# Mutating a nanobody against necrosis-inducing secreted protein 1

The nanobody covered a patch of strands and adjoining loops on necrosis-inducing secreted protein 1 from Colletotrichum higginsianum. This surface was largely polar and acidic, with a few hydrophobic side chains among its glutamates and threonines.

Target sequence: RIYGIAFPETVKAGDEVEAVITTENYIQAVQDIAIAFGIATEASAYPETLGNALGSFYLGPEESNTLENITETVTIPAGLAPGQYVVAAGLYSLYGASSSPTLSHYNVTVTVGNVTSETYVGSQR

Starting nanobody: QLQLVESGGGLVQAGGSMRLSCAASRNIRSFIMGWHRQAPGKQRELVAKIIFNLIDYADSVKGRFTISRDNTKNTVYLQMNSLKVEDTAVYYCAARPSGEYPYYWGQGTQVTVSS

Here is the predicted structure of the unmutated complex.
């Protein structure tokens, strides 16, 4: 199953970056349907919102129950002021034999700066 | 197209060490890279995965195996220590470029751990 997201510790406004969707082994079968990413300032990062949209991705059977992580390419909005931001994800999944609809929320704090780093930070489980 | 070539397999005594290498034909800097293994009569299983600084292991190898990569050589490694007979398998390198569904697989290298 998916348990989190990871992003570069520092991102440059306007860059394409690889969003990493982290996966683990899980007892129940899970159908991961879709994931959406957003970015907001720390002051505007609310638990049930994503901020400015970065992209939305269908996952489907090919990306369900994978152990190898998933990557999706997103573009950091041009013109973001330097500073600390929250990247958030909303995940829609169907759990178990009953296909129970489940929403999950993940976030990481990133710095908008002069370069997109190759060092990643991950969300809490 | 991406090609992966594994090397470094062979015969080793239990408790020994071995290092596998996987050379890629292209830059792998942003790829999901991993090692899988398949023992006779069993399904292929993930052993270790790496993307950027994000690394994870199967529980059965945690603390004994280390995955690493050298982007200047387009190569991924699996250092296997404290080997057990249960580690006997064909080991496969796998890669997945961003936005591509199918994994690219190497041909596999046999690792045999004798008691």
């Amino acid at each position: 199953r998916i348990y989190g997201i990871a992003f570069p510790e520092t991102v440059k406004a306007g860059d394409e970056v690889e969003a990493v969707i982290t996966t683990e082994n899980y007892i129940q079968a899970v159908q991961d349907i879709a994931i959406a990413f957003g970015i907001a300032t720390e002051a505007s990062a609310y638990p049930e919102t994503l901020g400015n949209a970065l992209g939305s991705f269908y996952l489907g059977p090919e990306e369900s129950n994978t152990l190898e992580n998933i990557t999706e390419t997103v573009t950091i909005p041009a013109g973001l002021a330097p500073g600390q931001y929250v990247v958030a994800a909303g995940l829609y999944s169907l759990y178990g034999a009953s296909s129970s609809p489940t929403l999950s929320h993940y976030n990481v704090t990133v710095t908008v700066g002069n370069v997109t780093s190759e060092t990643y930070v991950g969300s809490q489980r | 197209q991406l090609q992966l070539v594994e090397s470094g397999g062979g015969l080793v005594q239990a408790g020994g060490s071995m290092r596998l290498s996987c050379a890629a034909s292209r830059n792998i800097r942003s790829f999901i890279m991993g090692w899988h293994r398949q023992a006779p009569g069993k399904q292929r299983e993930l052993v270790a995965k790496i993307i950027f600084n994000l690394i994870d292991y199967a529980d059965s190898v945690k603390g004994r195996f280390t995955i690493s990569r050298d982007n200047t050589k387009n190569t991924v490694y699996l250092q296997m220590n404290s080997l057990k007979v249960e580690d006997t398998a064909v080991y496969y390198c796998a890669a997945r470029p961003s936005g591509e569904y199918p994994y690219y697989w190497g041909q596999g290298t046999q690792v045999t751990v004798s008691s």

Numbering runs sequentially along each chain and follows no antibody scheme. The target's strands contributed E18, V20, T23 and I70 to T73, and its loops contributed E63, T66 to N69, and the residues leading into Y120.

Every structure and outcome here was predicted by computation, and none was measured in an assay. Each candidate was made from the best design so far, the working design, and compared with it.

## R29H and Y103K

With R29H and Y103K, the binder was predicted to bind much as before, and neither mutation was kept. In CDR1, histidine replaced a salt bridge to target E118 with a hydrogen bond. In CDR3, lysine added a salt bridge to target E68, where tyrosine had only packed. The two changes may have offset each other.

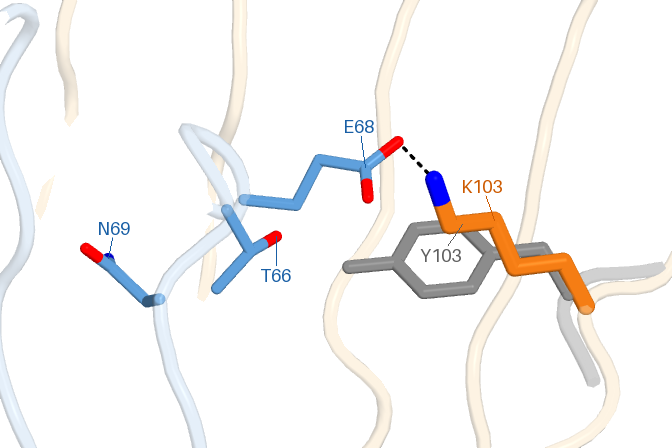
Y103K is shown with the old side chain gray, the new one orange, and target T66, E68 and N69 blue. These views use one predicted model apiece and draw its polar contacts as dashes; a bond that most other predictions lack is treated as absent in the text.

## Y101R and Y103A

Y101R with Y103A likely favored complex formation, and the pair entered the working design. Binder Y101 had rested against target E62 and E63. Arginine kept that packing, bonded to the E62 backbone and formed a salt bridge with E63, while alanine gave up the contact with target E68. Positive charge plausibly suited this acidic loop, though neither mutation was tested alone.

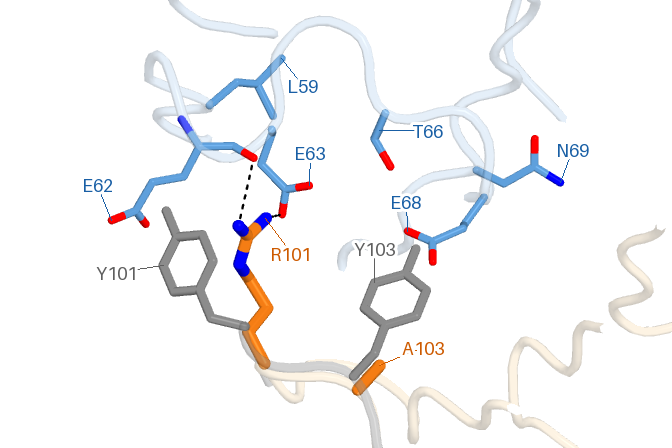
Y101R and Y103A are shown with target E62, E63 and E68.

## R96Q

Against the working design, R96Q was predicted to leave binding about unchanged, and it was set aside. This CDR3 residue traded its salt bridge with target E63 for packing against L67 and a hydrogen bond to the N69 backbone, which perhaps compensated.

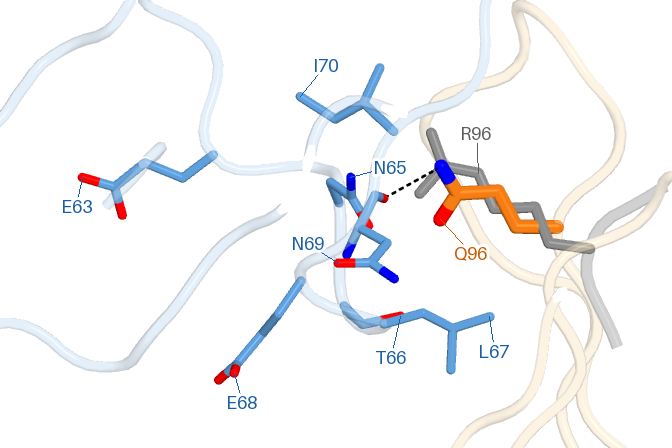
R96Q is shown with target E63, L67 and N69.

## K49W

According to the prediction, K49W made the binder far worse at holding the target. The CDR2 lysine had hydrogen-bonded to the backbones of target T23 and L67 and the side chains of T23 and N69. Tryptophan merely lay against N69. Its rigid ring, with a single donor, presumably could not replace an ammonium group on a flexible stalk.

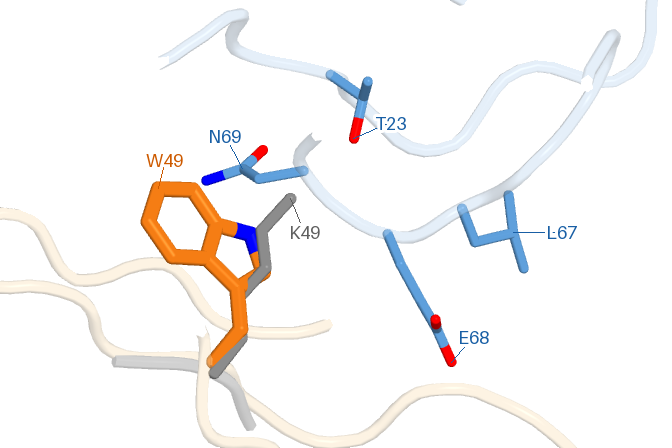
K49W is shown with target T23, L67, E68 and N69.

## I51M and N53I

The I51M and N53I candidate was expected to bind far less tightly than the working design. In CDR2, I51 had touched target V20, while N53 had packed against target T119 and Y120 and bonded to the Y120 backbone. Isoleucine's side chain cannot make that bond, but the candidate could not be placed reliably, so the cause stayed uncertain.

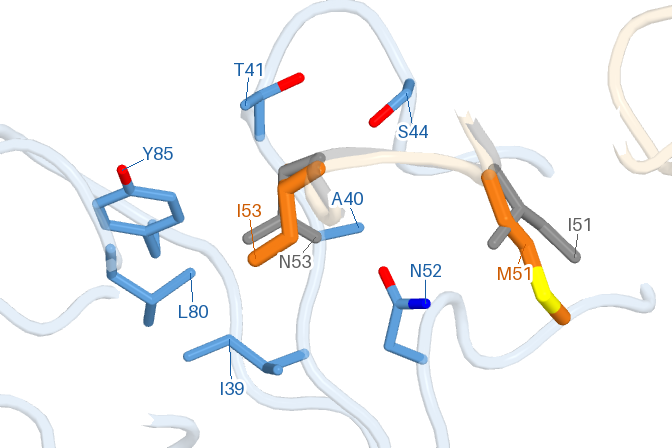
N53I and I51M are shown with the old binder laid onto the new pose, near target I39, A40 and T41.

## N53Q and R101H

N53Q with R101H raised a flag for a possible large loss of affinity. Glutamine lengthened the side chain that had met the target Y120 backbone, and the mostly neutral histidine replaced the arginine paired with target E63. Either could have mattered, and the modelled complex was too uncertain to show new contacts.

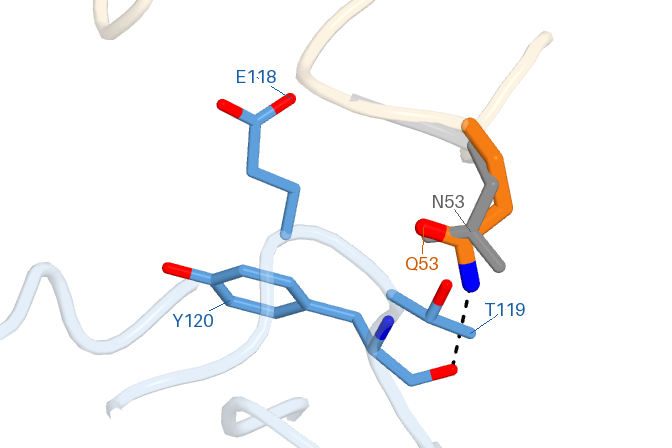
N53Q is shown with target E118, T119 and Y120.

## F31T

With F31T, the binder was predicted to bind more avidly, and the mutation was carried forward. Neither residue at this CDR1 position kept a consistent contact with the target, so the interface contacts did not explain the gain.

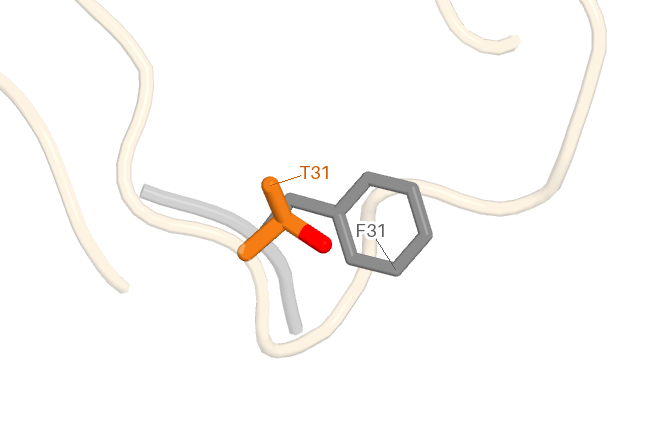
F31T is shown with no target residue near enough to draw.

## I32S and I51V

I32S with I51V likely favored complex formation, and both joined the working design. In CDR1, isoleucine had lain across target E68 to T71, whereas serine hydrogen-bonded to the N69 backbone. Binder V51 kept the contact with target V20 and also met N69. Smaller side chains may have fitted this polar stretch better, but the credit belonged to the pair.

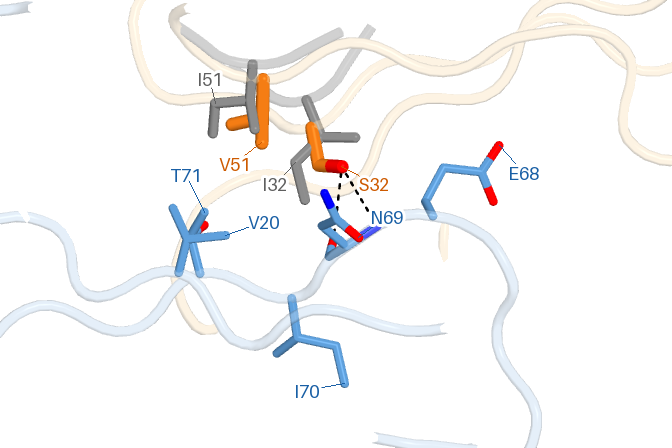
I32S and I51V are shown with target V20 and E68 to T71.

## S32I and P102G

Against the working design, S32I with P102G was predicted to give a poorer binder. Isoleucine recovered its broad packing but lost the bond to the target N69 backbone, suggesting that the bond was worth more. Binder position 102 hardly reached the target in either form, although glycine could have loosened CDR3.

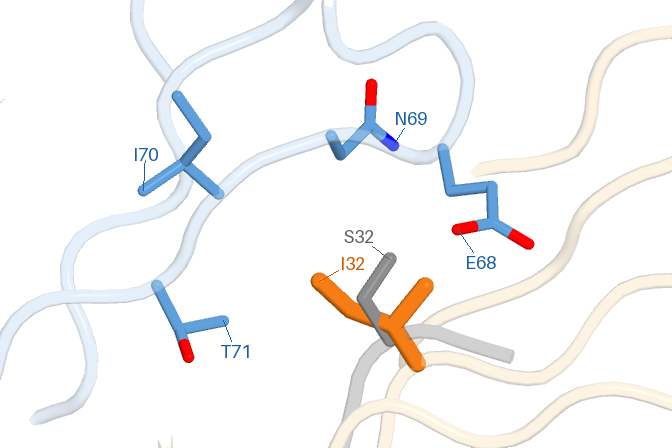
S32I is shown with target E68 to T71.

## S32T and A103S

According to the prediction, S32T with A103S made the binder about as good at holding the target, and neither was adopted. Threonine retained a hydroxyl and the bond to the target N69 backbone, adding some packing there. Binder position 103 only grazed the target before and after.

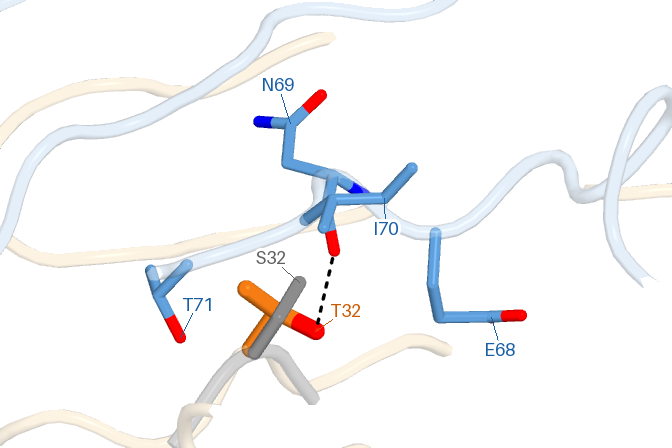
S32T is shown with target E68 to T71.

## F52V and G99Y

The F52V and G99Y candidate was expected to bind less tightly than the working design. In CDR2, the phenylalanine ring had spanned target E18, V20 and Y120, but valine reached only Y120. In CDR3, tyrosine found target F57 while losing glycine's backbone bond with T71. Either loss could have contributed.

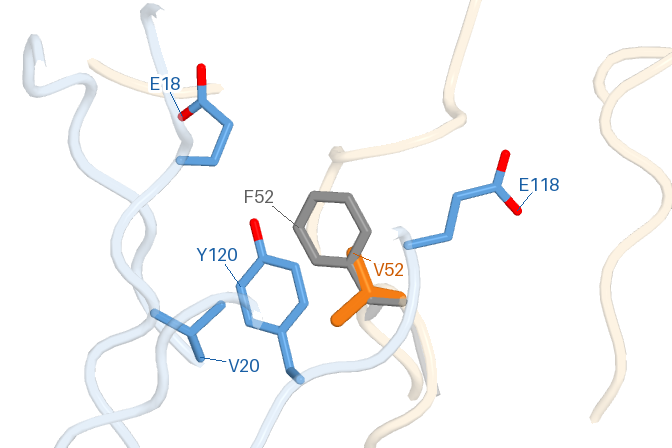
F52V is shown with target E18, V20 and Y120.

## S32L and N53D

S32L with N53D was flagged for a possible steep drop in affinity. Leucine packed against target E68 and N69 without serine's hydrogen bond. Aspartate preserved asparagine's contacts, including the bond to the target Y120 backbone, but brought negative charge near target E118. Repulsion may have compounded the lost bond at binder position 32.

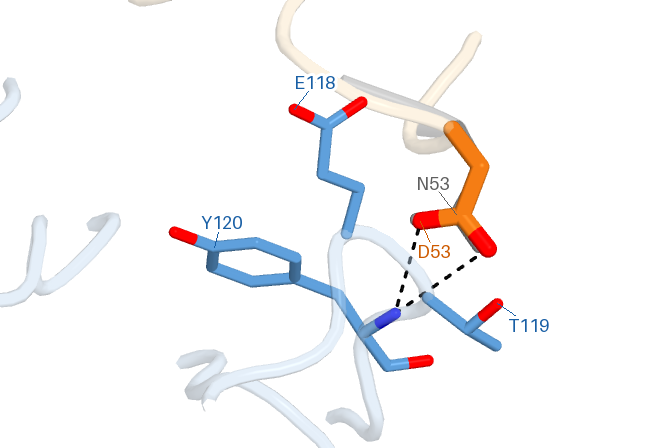
N53D is shown with target E118, T119 and Y120.

## K49N and G99T

With K49N and G99T, the binder was predicted to bind far less avidly. Asparagine reached target E68 and the N69 backbone but lost lysine's bonds to T23 and L67, as tryptophan had. It was probably too short, although threonine also gave up the backbone pairing with target T71.

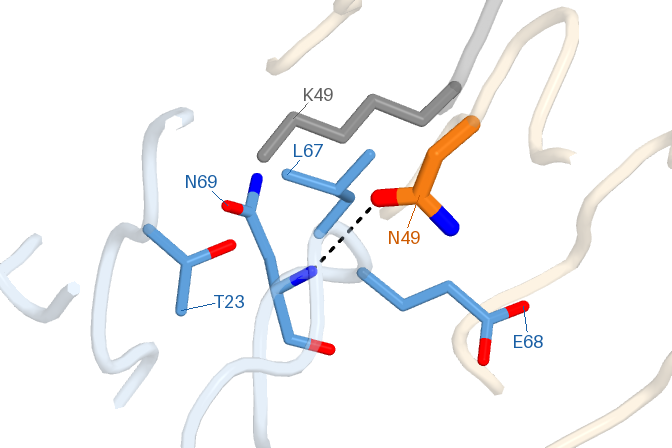
K49N is shown with target T23, L67, E68 and N69.

## G34T

G34T likely left complex formation about the same, and it was not kept. In CDR1, threonine settled against target E68, which glycine had only brushed. Meanwhile the binder's framework H36 lost its contacts with target L67 and E68, so the new packing looked like an exchange.

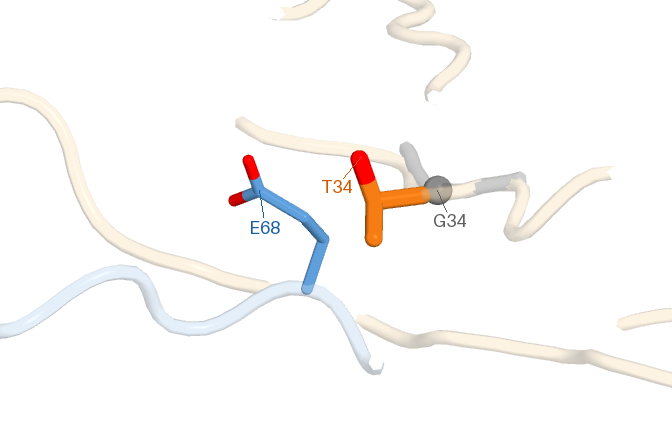
G34T is shown with target E68.

## A94K and P97Q

Against the working design, A94K with P97Q was predicted to leave binding essentially unchanged, and the pair was dropped. In CDR3, lysine formed a salt bridge with target E68, which alanine had scarcely reached, while position 97 stayed at the fringe of target T71. Binder H36 again lost packing against target L67 and E68, perhaps cancelling any benefit.

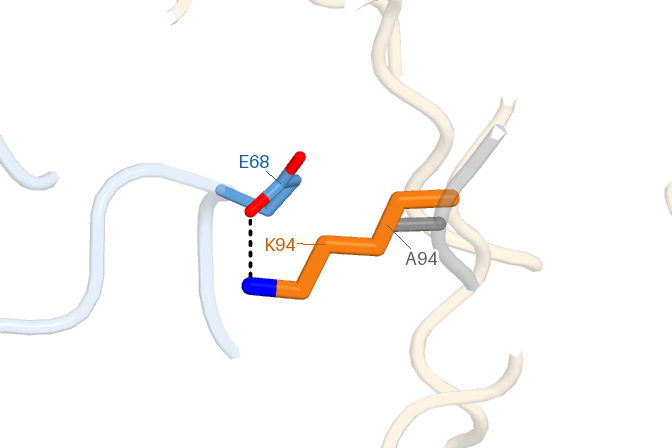
A94K is shown with target E68.

## N53Y

According to the prediction, N53Y made the binder worse at holding the target. Tyrosine lay against target E118 and T119 but lost both the packing and the backbone bond with Y120. Alongside the earlier substitutions, this suggested a preference for a short, neutral hydrogen-bonding side chain.

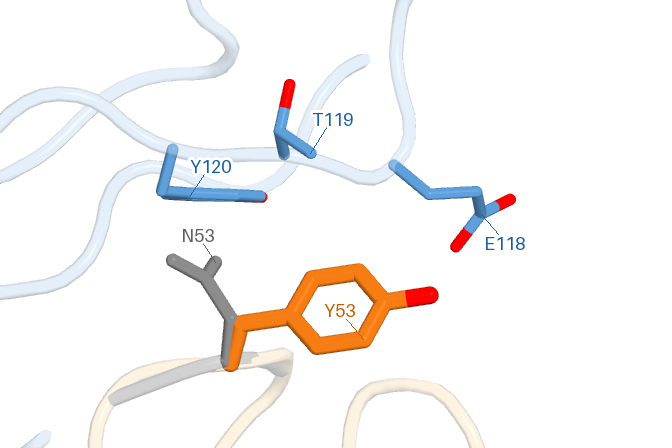
N53Y is shown with target E118, T119 and Y120.

## R29Y and G99H

The R29Y and G99H candidate was expected to bind less tightly than the working design. Tyrosine lost the salt bridge to target E118 and made little contact in its place. Histidine kept the backbone bond with target T71, packed against F57 and E72, and bonded to E72, leaving the missing salt bridge as the more obvious suspect.

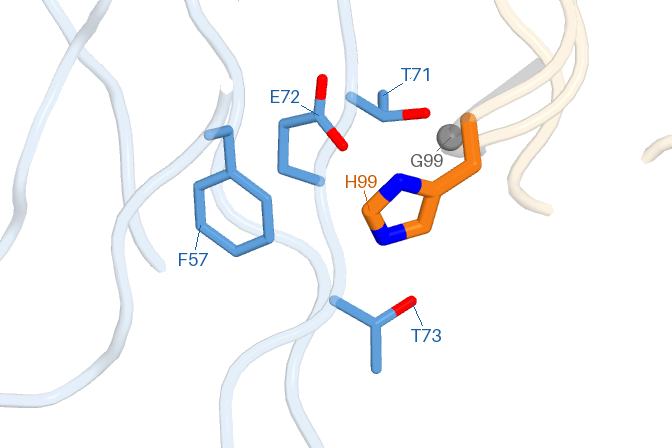
G99H is shown with target F57 and T71 to T73.

## R29K and G99H

R29K with G99H was flagged as possibly neutral for affinity, and the working design stood. Lysine preserved the salt bridge to target E118, while histidine now packed against and bonded to target T73. This candidate differed from the previous one only at binder position 29, which supported the value of engaging E118.

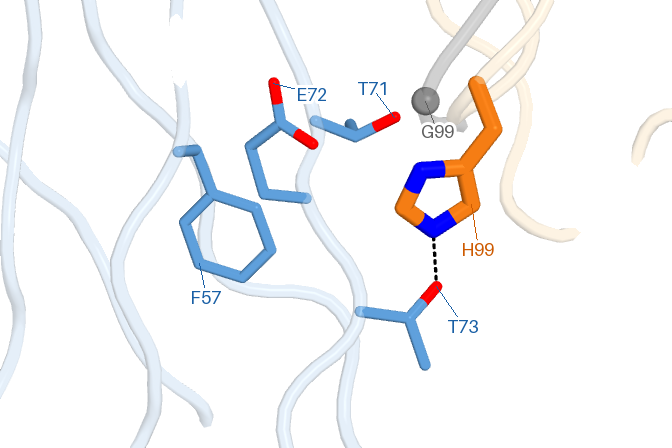
G99H is shown beside target F57, T71, E72 and T73.

## The design with F31T, I32S, I51V, Y101R and Y103A

The best design overall was the one completed by I32S and I51V. It was predicted to bind far better than the starting nanobody, with a confidently modelled interface.

Final nanobody: QLQLVESGGGLVQAGGSMRLSCAASRNIRSTSMGWHRQAPGKQRELVAKIVFNLIDYADSVKGRFTISRDNTKNTVYLQMNSLKVEDTAVYYCAARPSGERPAYWGQGTQVTVSS

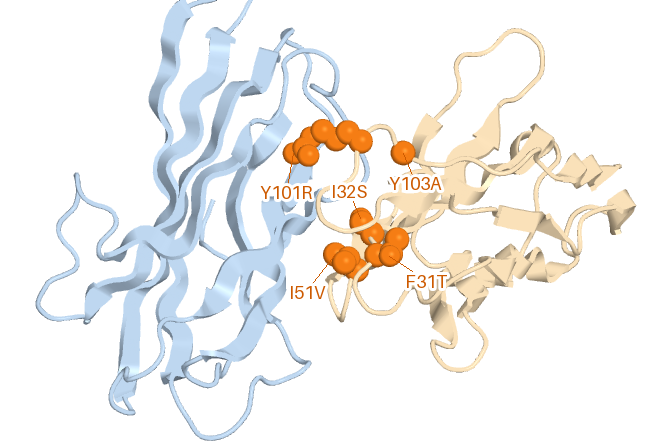
The final complex is shown with the target pale blue, the binder pale orange, and side chains that differ from the start as orange spheres.

## What this target wanted from a binder

The predictions most clearly favored two polar CDR2 residues on the binder: K49, bonding among target T23, L67 and N69, and N53, meeting the target Y120 backbone. Every candidate that replaced either fared worse. Beside them, binder V51, F52 and L54 laid hydrophobic surface over target V20 and Y120, while framework H36 and L46 covered target L67.

On the weaker evidence of paired mutations, the predictions favored a small hydroxyl side chain at binder position 32, a ring at 52, arginine at 101 near the target's glutamates, and a residue at 29 able to bond with target E118. Binder S98 and G99 bonded along the strand carrying target T71, although histidine was tolerated at 99 alongside K29. Threonine was preferred to phenylalanine at binder position 31, for reasons the contacts did not reveal.

The changes to avoid were replacing binder K49 or N53 and, less certainly, putting a bulky aliphatic residue at 32 or shrinking F52. Candidates that added a salt bridge to target E68 brought no predicted gain, so even on this acidic surface, preserving well-placed hydrogen bonds appeared more dependable than adding charge.